The target is a bacterial 2Fe-2S ferredoxin-type domain-containing protein.

Target sequence: MPLISFKKNMPAIEVPAGTVLMTALLEAGLPVASSCDGDGVCAKCKIIIVDGKQNLSAENDTENFLREKNGLSSEVRISCQTRVQGDITIDATYW

Starting antibody Fv, numbered sequentially along each chain: VH: QVQLVQSGAEVKKPGASVKVSCKASGYTFTFYDMHWVRQAPGQGLEWMGYINPKSGKTKYNEKFKGKATMTSDTSASTAYMELSSLRSDDTAVYYCARDSSTSDSLDYWGQGTTVTVSS VL: DIVMTQSPSTLSASVGDRVTITCKASQSVFRMFAWYQQKPGKAPKLLISDADSLESGVPSRFSGSGSGTEFTLTISSLQPDDFATYFCQQYEGDDTTFGQGTKLEIK

Computed backbone of the complex, before any changes:
Amino acid sequence: MPLISFKKNMPAIEVPAGTVLMTALLEAGLPVASSCDGDGVCAKCKIIIVDGKQNLSAENDTENFLREKNGLSSEVRISCQTRVQGDITIDATYW
Amino acid sequence: QVQLVQSGAEVKKPGASVKVSCKASGYTFTFYDMHWVRQAPGQGLEWMGYINPKSGKTKYNEKFKGKATMTSDTSASTAYMELSSLRSDDTAVYYCARDSSTSDSLDYWGQGTTVTVSS
Amino acid sequence: DIVMTQSPSTLSASVGDRVTITCKASQSVFRMFAWYQQKPGKAPKLLISDADSLESGVPSRFSGSGSGTEFTLTISSLQPDDFATYFCQQYEGDDTTFGQGTKLEIK
């Protein structure tokens, strides 16, 4: 099972492959905001990928639009649009 | 440019109602929640609630449930807040404020609408 | 509700001073935290989001720090334009809350 580790000192979590990243974090009790309830119109659920970017689902057109619109760097993924396929290490500006 | 323009000042008697408008321009109205924040004379900021203009979903500060009603008209890019059963302690400046696309901070604010309730 | 308590209530300082304003949350808000500046008769202006992210157009002399329950706003070299009231905000809880404000007076 994919392991989600954190740059900050928080316990890692295990999730089934293909789990939506935002869902995994919310179920683990971490704050992840969303105005659009995962409909892909806001970037509040932004997550920094510290390591393991290749272990995430490919960026879709919605995510690319949101990144460009909001000036987000290439290390950032929109967690409501992203599925976890393998081990990653992540952070967020709001943790 | 992002702009929130609110309706003008209101003077009301106790027991009346008031509806404040907030017209948005310079961005896609349905992409951002609209918050309402009040500031009584000489006081700090008090969050009242928000509306999601796309879904119509609202969240109210418990203190204002039954007092405030937040609505929006997506075709007019306008948010509204109605205050009912006005009392003198409802006298305040009322702001609309947009939350940011990347956080729940409030990045653009209307100019404020003064509501004065006096007998 | 998460109570946000600012200190000091009023602060007097001279142009060029380094000024620090503190905000304390009654429980952890992680870094879901912002600072605002408000001048008399004007709407508040967002300065900093997510504890330390400076908003576009805000002078670099402003900075934020902190996480969890204690946060600071620092102005590294106070300018005359910085006379204002400053508010903190948490947005971790379902209901966002503001601090009571810190009035910064320039001597």
């Amino acid at each position: 099972m994919p392991l989600i580790s954190f740059k900050k000192n928080m316990p890692a979590i295990e999730v089934p492959a293909g789990t939506v990243l935002m869902t995994a974090l919310l179920e683990a009790g971490l704050p992840v905001a969303s105005s659009c309830d995962g409909d892909g119109v806001c970037a509040k659920c932004k997550i920094i990928i510290v390591d393991g970017k290749q272990n995430l689902s490919a960026e879709n057109d919605t995510e690319n639009f949101l990144r460009e619109k909001n000036g987000l760097s290439s290390e950032v993924r929109i967690s409501c649009q992203t599925r976890v396929q393998g081990d990653i290490t992540i952070d967020a500006t709001y943790w | 440019q992002v702009q929130l323009v609110q309706s003008g000042a209101e003077v009301k008697k106790p027991g009346a109602s008031v509806k404040v408008s907030c017209k948005a321009s310079g961005y896609t109205f349905t992409f951002y929640d609209m918050h309402w924040v009040r500031q009584a004379p000489g006081q700090g900021l008090e969050w009242m609630g928000y509306i999601n203009p796309k879904s119509g979903k609202t969240k109210y500060n418990e203190k204002f449930k039954g007092k405030a009603t937040m609505t929006s008209d997506t075709s007019a890019s306008t948010a509204y807040m109605e205050l009912s059963s006005l009392r003198s302690d409802d006298t305040a400046v009322y702001y609309c404020a947009r939350d940011s696309s990347t956080s729940d901070s409030l990045d653009y604010w209307g100019q404020g609408t003064t509501v004065t309730v006096s007998s | 509700d998460i109570v946000m308590t600012q200190s000091p209530s009023t602060l007097s300082a001279s142009v060029g001073d380094r000024v620090t304003i503190t905000c304390k949350a009654s429980q952890s808000v992680f870094r879901m935290f912002a600072w605002y500046q408000q001048k008399p008769g004007k709407a508040p202006k967002l300065l900093i989001s997510d504890a330390d992210s400076l908003e576009s157009g805000v002078p670099s002399r402003f900075s934020g720090s902190g996480s969890g329950t204690e946060f600071t706003l620092t102005i590294s070299s106070l300018q005359p334009d910085d006379f204002a009231t400053y508010f903190c905000q948490q947005y971790e809880g379902d209901d966002t809350t503001f601090g009571q404000g810190t009035k910064l007076e320039i001597k």

However plausible, the structures and binding effects described here were computed, not measured.

## Trial 1

Heavy-chain F31M and N52V replaced residues touching target V41/F65 and S35, respectively. Light-chain R31Y and E92D replaced an arginine lying along target T93–W95 and a glutamate grazing target P31. Predicted binding was far weaker. No reliable pose emerged to explain why, and the starting design was kept.

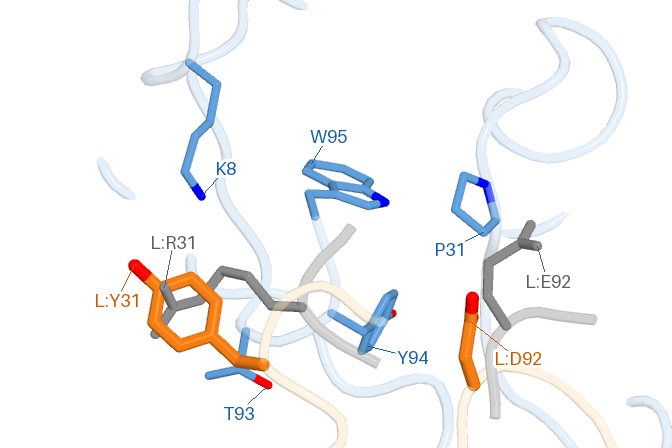
Light-chain R31Y and E92D near target P31 and T93–W95, with old side chains gray, new ones orange and target residues blue. Here and below, any dashes link polar atoms that lie close in one sampled model; the text goes by what most predictions agree on, which may be fewer bonds.

## Trial 2

Heavy-chain F31L and light-chain F30H changed phenylalanines resting against target V41/F65 and P31/W95, respectively. The calculation was essentially indifferent, and neither was adopted. Leucine touched target F65 and K69, while histidine kept both partners, suggesting some tolerance at these sites.

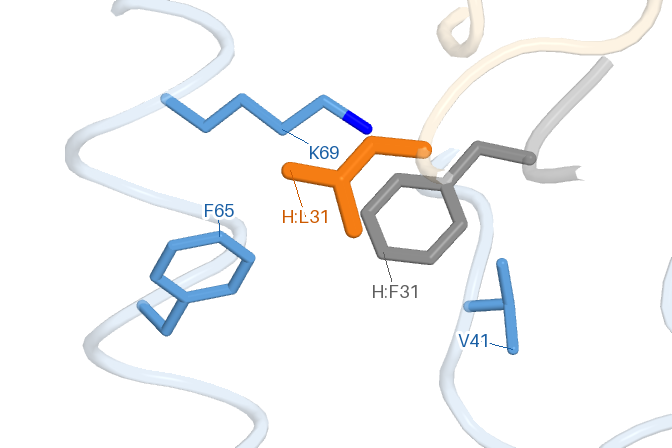
Heavy-chain F31L near target V41, F65 and K69.

## Trial 3

Heavy-chain N52L replaced an asparagine hydrogen-bonded to the target S35 backbone, and heavy-chain T102I a threonine against target K46 and N70. The pair was expected to enhance affinity and was carried forward.

Leucine met target C36, and isoleucine kept threonine's packing, though not its backbone hydrogen bond to target K46. Heavy-chain Y50 and K54 also gained contacts. Burying more nonpolar surface may have helped, but neither change was tested alone.

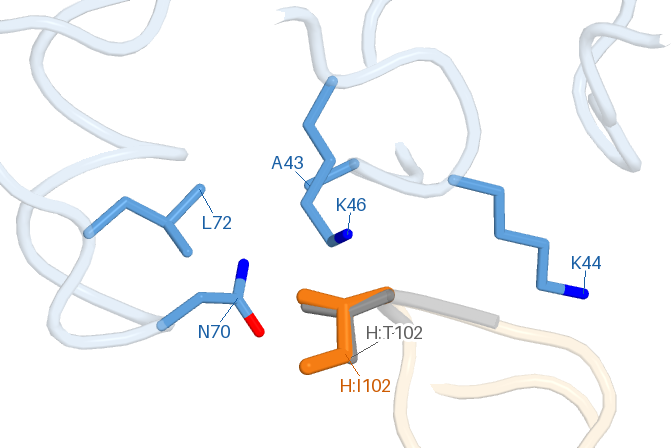
Heavy-chain T102I near target K46 and N70.

## Trial 4

Heavy-chain L52R and light-chain E92R placed arginines where leucine had touched target C36 and glutamate had brushed target P31. The calculation disfavored them relative to the best design so far.

Heavy-chain R52 hydrogen-bonded to target S35, while light-chain R92 found no steady partner. Heavy-chain D33 lost its bonds to target S35 and K44, so the added charge may have disrupted an existing polar network.

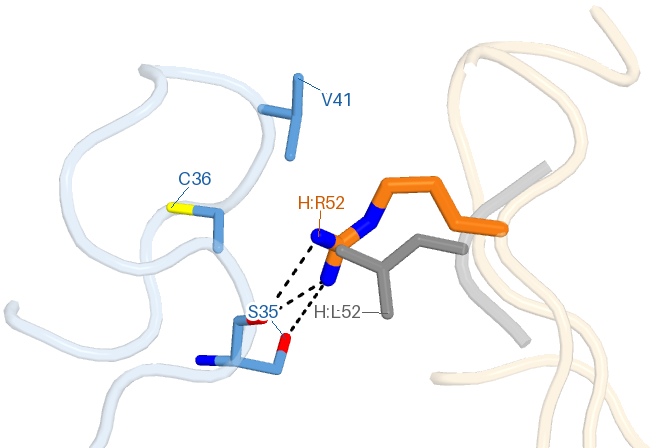
Heavy-chain L52R near target S35, C36 and V41.

## Trial 5

Light-chain F30W enlarged a ring that lay against target P31 and W95. Predicted binding was stronger, and the change was kept. Tryptophan preserved both contacts and reached target M10 and L30, probably covering this hydrophobic patch more fully.

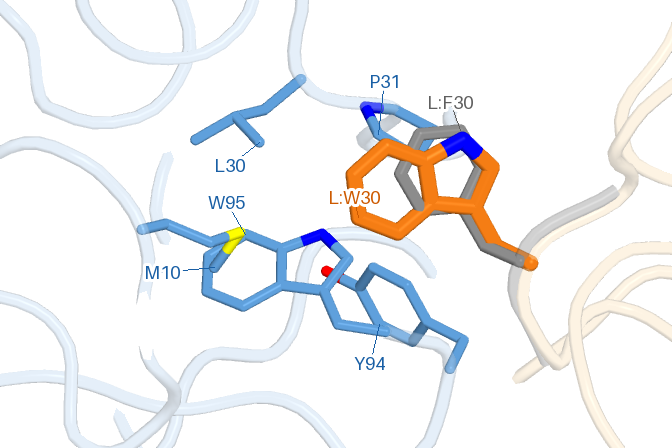
Light-chain F30W near target M10, L30, P31 and W95.

## Trial 6

Heavy-chain Y50F, K54Q, D99G and S100N changed residues that, in order, touched target S35, touched V41, salt-bridged K44 and grazed N70. The set was expected to hurt considerably and was dropped.

The first two positions kept their packing, and the new asparagine only brushed target K44. Glycine could not form the salt bridge, a plausible but unisolated cause.

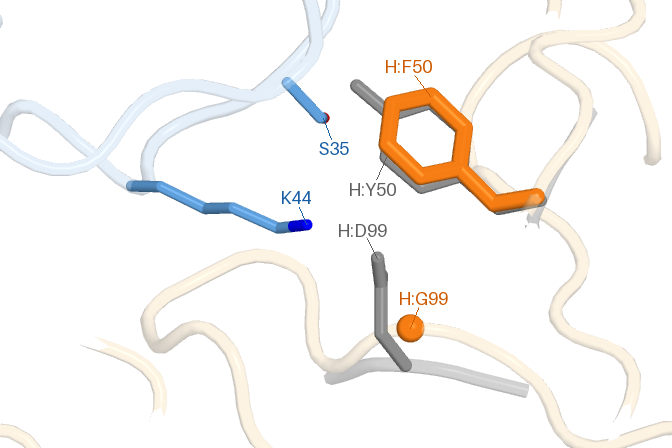
Heavy-chain Y50F and D99G near target S35 and K44.

## Trial 7

Heavy-chain S101N replaced a serine that hydrogen-bonded to target K69 and, backbone to backbone, to target A43 and K44. Predicted binding barely moved, so serine stayed. Asparagine retained the backbone pairing and traded the K69 bond for others, including one to target N70, apparently an even exchange.

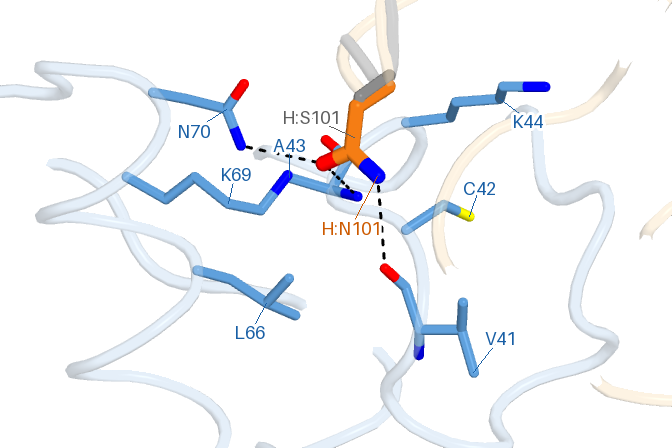
Heavy-chain S101N near target V41–K44, K69 and N70.

## Trial 8

Heavy-chain T30Y and I102Y altered a glancing contact with target V41 and packing against target K46/N70. Light-chain W30I and R31M altered the residues on the target's P31 patch and T93–W95 stretch. The calculation strongly disfavored the combination. Without a dependable pose, the cause remained unclear.

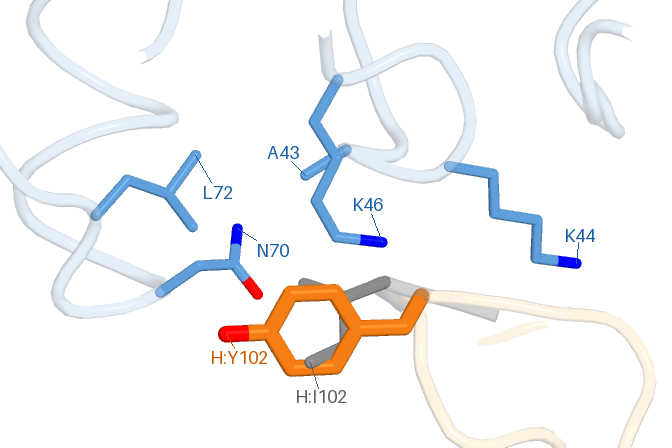
Heavy-chain I102Y near target K46 and N70.

## Trial 9

Heavy-chain L52Y and I102T changed residues touching target C36 and K46/N70, while light-chain W30F and R31K changed those on the target's P31 patch and T93–W95. Together they were expected to reduce affinity sharply.

Tyrosine touched target S35 and C36, but phenylalanine missed target M10 and L30, and lysine lacked the bond to target T93. Undoing parts of earlier gains probably contributed.

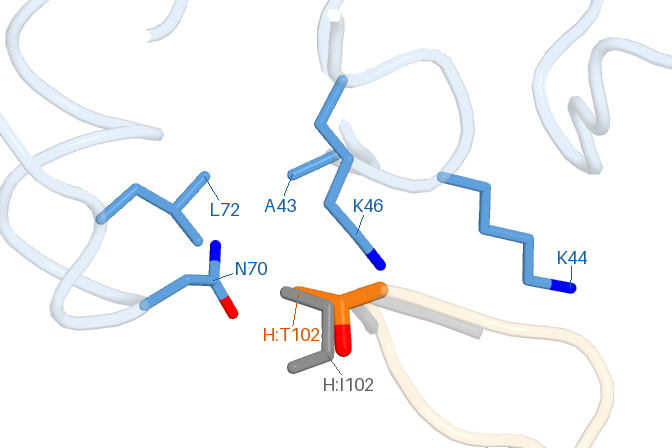
Heavy-chain I102T near target K46 and N70.

## Trial 10

Light-chain R31K, now alone, replaced an arginine that hydrogen-bonded to the backbones of target T93 and Y94 and leaned on Y94 and W95. It was expected to make little difference and was not retained. Lysine lost only the T93 bond, suggesting that this bond was dispensable.

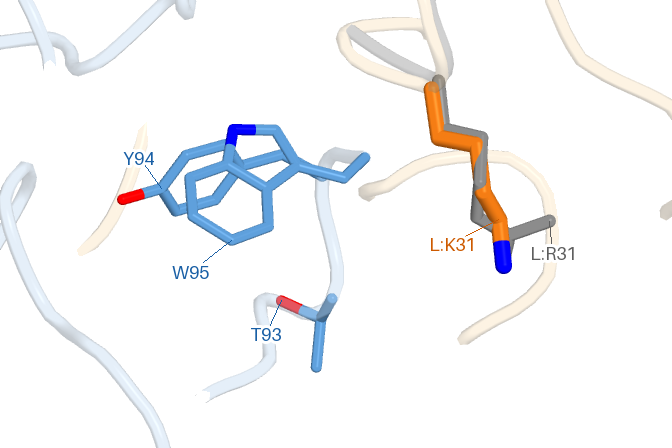
Light-chain R31K near target T93, Y94 and W95.

## Trial 11

Heavy-chain L52I and light-chain R31V replaced the residues against target C36 and T93–W95. Predicted binding was much weaker than for the best design so far.

Isoleucine only skimmed the target, and valine kept just the packing against target Y94. Both side chains branch close to the backbone, which may fit these sites poorly.

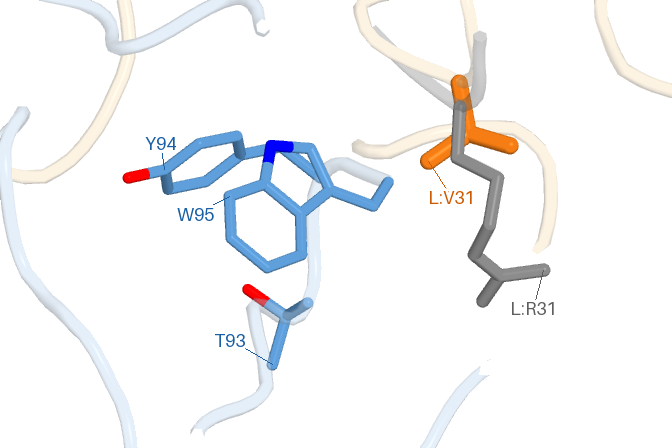
Light-chain R31V near target T93, Y94 and W95.

## Trial 12

Heavy-chain F31Y and K54Y changed residues against target F65/K69 and V41. Light-chain R31K and E92L changed those along target T93–W95 and barely reaching target P31. The calculation favored the set, and all four were carried forward.

Both tyrosines touched target V41, and leucine settled against target P31. Since R31K alone had been neutral, fuller hydrophobic packing by the others was the likelier source of the gain.

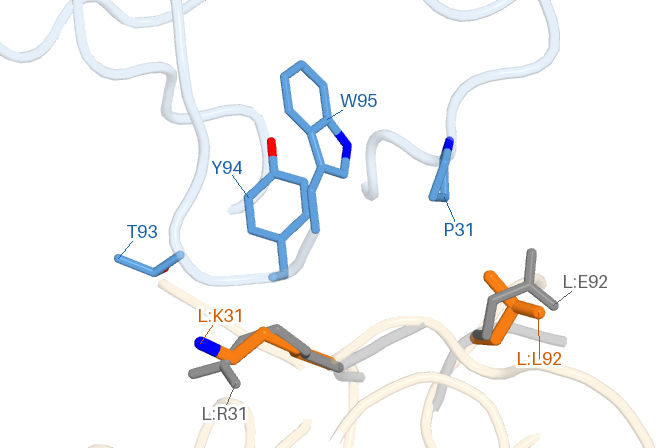
Light-chain R31K and E92L near target P31 and T93–W95.

## Trial 13

Heavy-chain K57T and D99W replaced the salt-bridge partners of target D37 and K44. Heavy-chain S101Q and S103D replaced serines that paired with the target A43/K44 backbone and grazed K44, respectively. These changes were expected to hurt badly.

Both salt bridges and the backbone pairing disappeared, and heavy-chain I102 left target K46. New contacts, including glutamine's with target C42, apparently could not compensate.

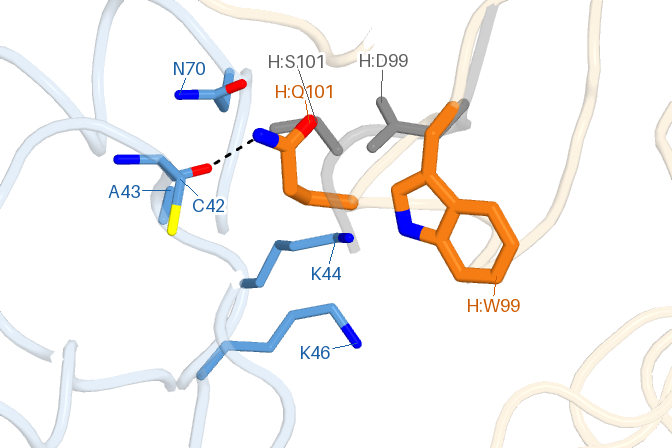
Heavy-chain S101Q and D99W near target C42–K44 and K46, with the old binder overlaid on the new pose.

## Trial 14

Heavy-chain K57L, D99S and D104N neutralized one partner of target D37 and two of target K44, while light-chain L92V shortened a residue on target P31. A large reduction in affinity was predicted.

Serine and asparagine still hydrogen-bonded to target K44, but the salt bridges and that P31 contact were gone. Neutral polar groups may be poor substitutes for charges here.

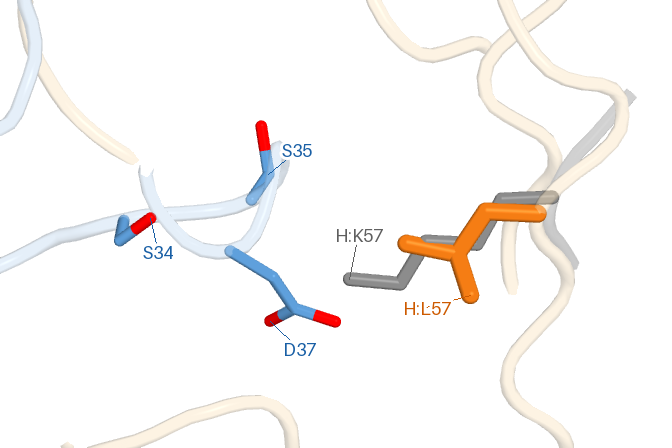
Heavy-chain K57L near target S35 and D37.

## Trial 15

Heavy-chain Y31F and light-chain W30F restored phenylalanines at sites touching target V41/F65/K69 and the P31 patch. Predicted binding was weaker, so neither was kept. The heavy-chain ring retained its partners, whereas the light-chain ring lost target M10 and L30, the likelier cause given trial 5.

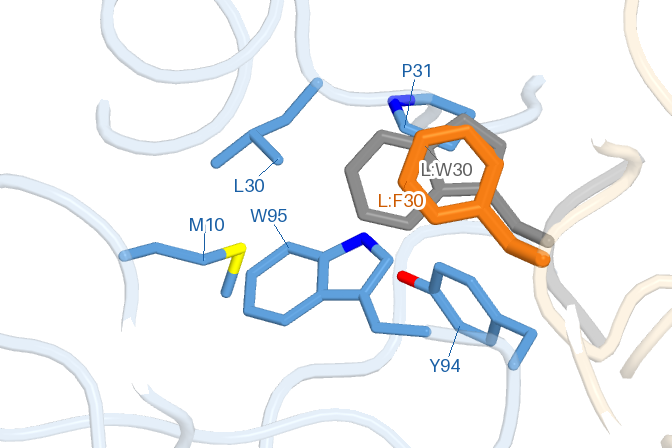
Light-chain W30F near target M10, L30, P31 and W95.

## The resulting design

The best design came from trial 12, with far stronger predicted binding than the start. It carried heavy-chain F31Y, N52L, K54Y and T102I, and light-chain F30W, R31K and E92L.

Final sequence: VH: QVQLVQSGAEVKKPGASVKVSCKASGYTFTYYDMHWVRQAPGQGLEWMGYILPYSGKTKYNEKFKGKATMTSDTSASTAYMELSSLRSDDTAVYYCARDSSISDSLDYWGQGTTVTVSS VL: DIVMTQSPSTLSASVGDRVTITCKASQSVWKMFAWYQQKPGKAPKLLISDADSLESGVPSRFSGSGSGTEFTLTISSLQPDDFATYFCQQYLGDDTTFGQGTKLEIK

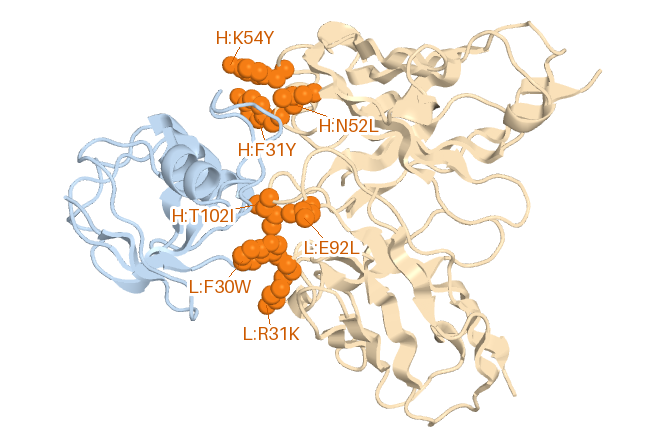
The final complex, with the target pale blue, the binder pale orange and changed side chains as orange spheres.

## What the predictions favored

The predictions favored hydrophobic packing around a preserved polar network. The clearest preference was tryptophan at light-chain 30, covering target M10, L30, P31 and W95. Supported only in combination were heavy-chain L52 on target C36, heavy-chain I102 on target K46/N70, heavy-chain Y31 and Y54 around target V41, and light-chain L92 on target P31.

The favored network placed acidic heavy-chain residues 33, 99 and 104 around target K44, light-chain D50 against target K46, and heavy-chain K57 against target D37. Backbone pairing held with serine or asparagine at heavy-chain 101, and arginine or lysine at light-chain 31.

Disfavored combinations suggested avoiding the removal of salt bridges, arginine or isoleucine at heavy-chain 52, and uncharged replacements at light-chain 31.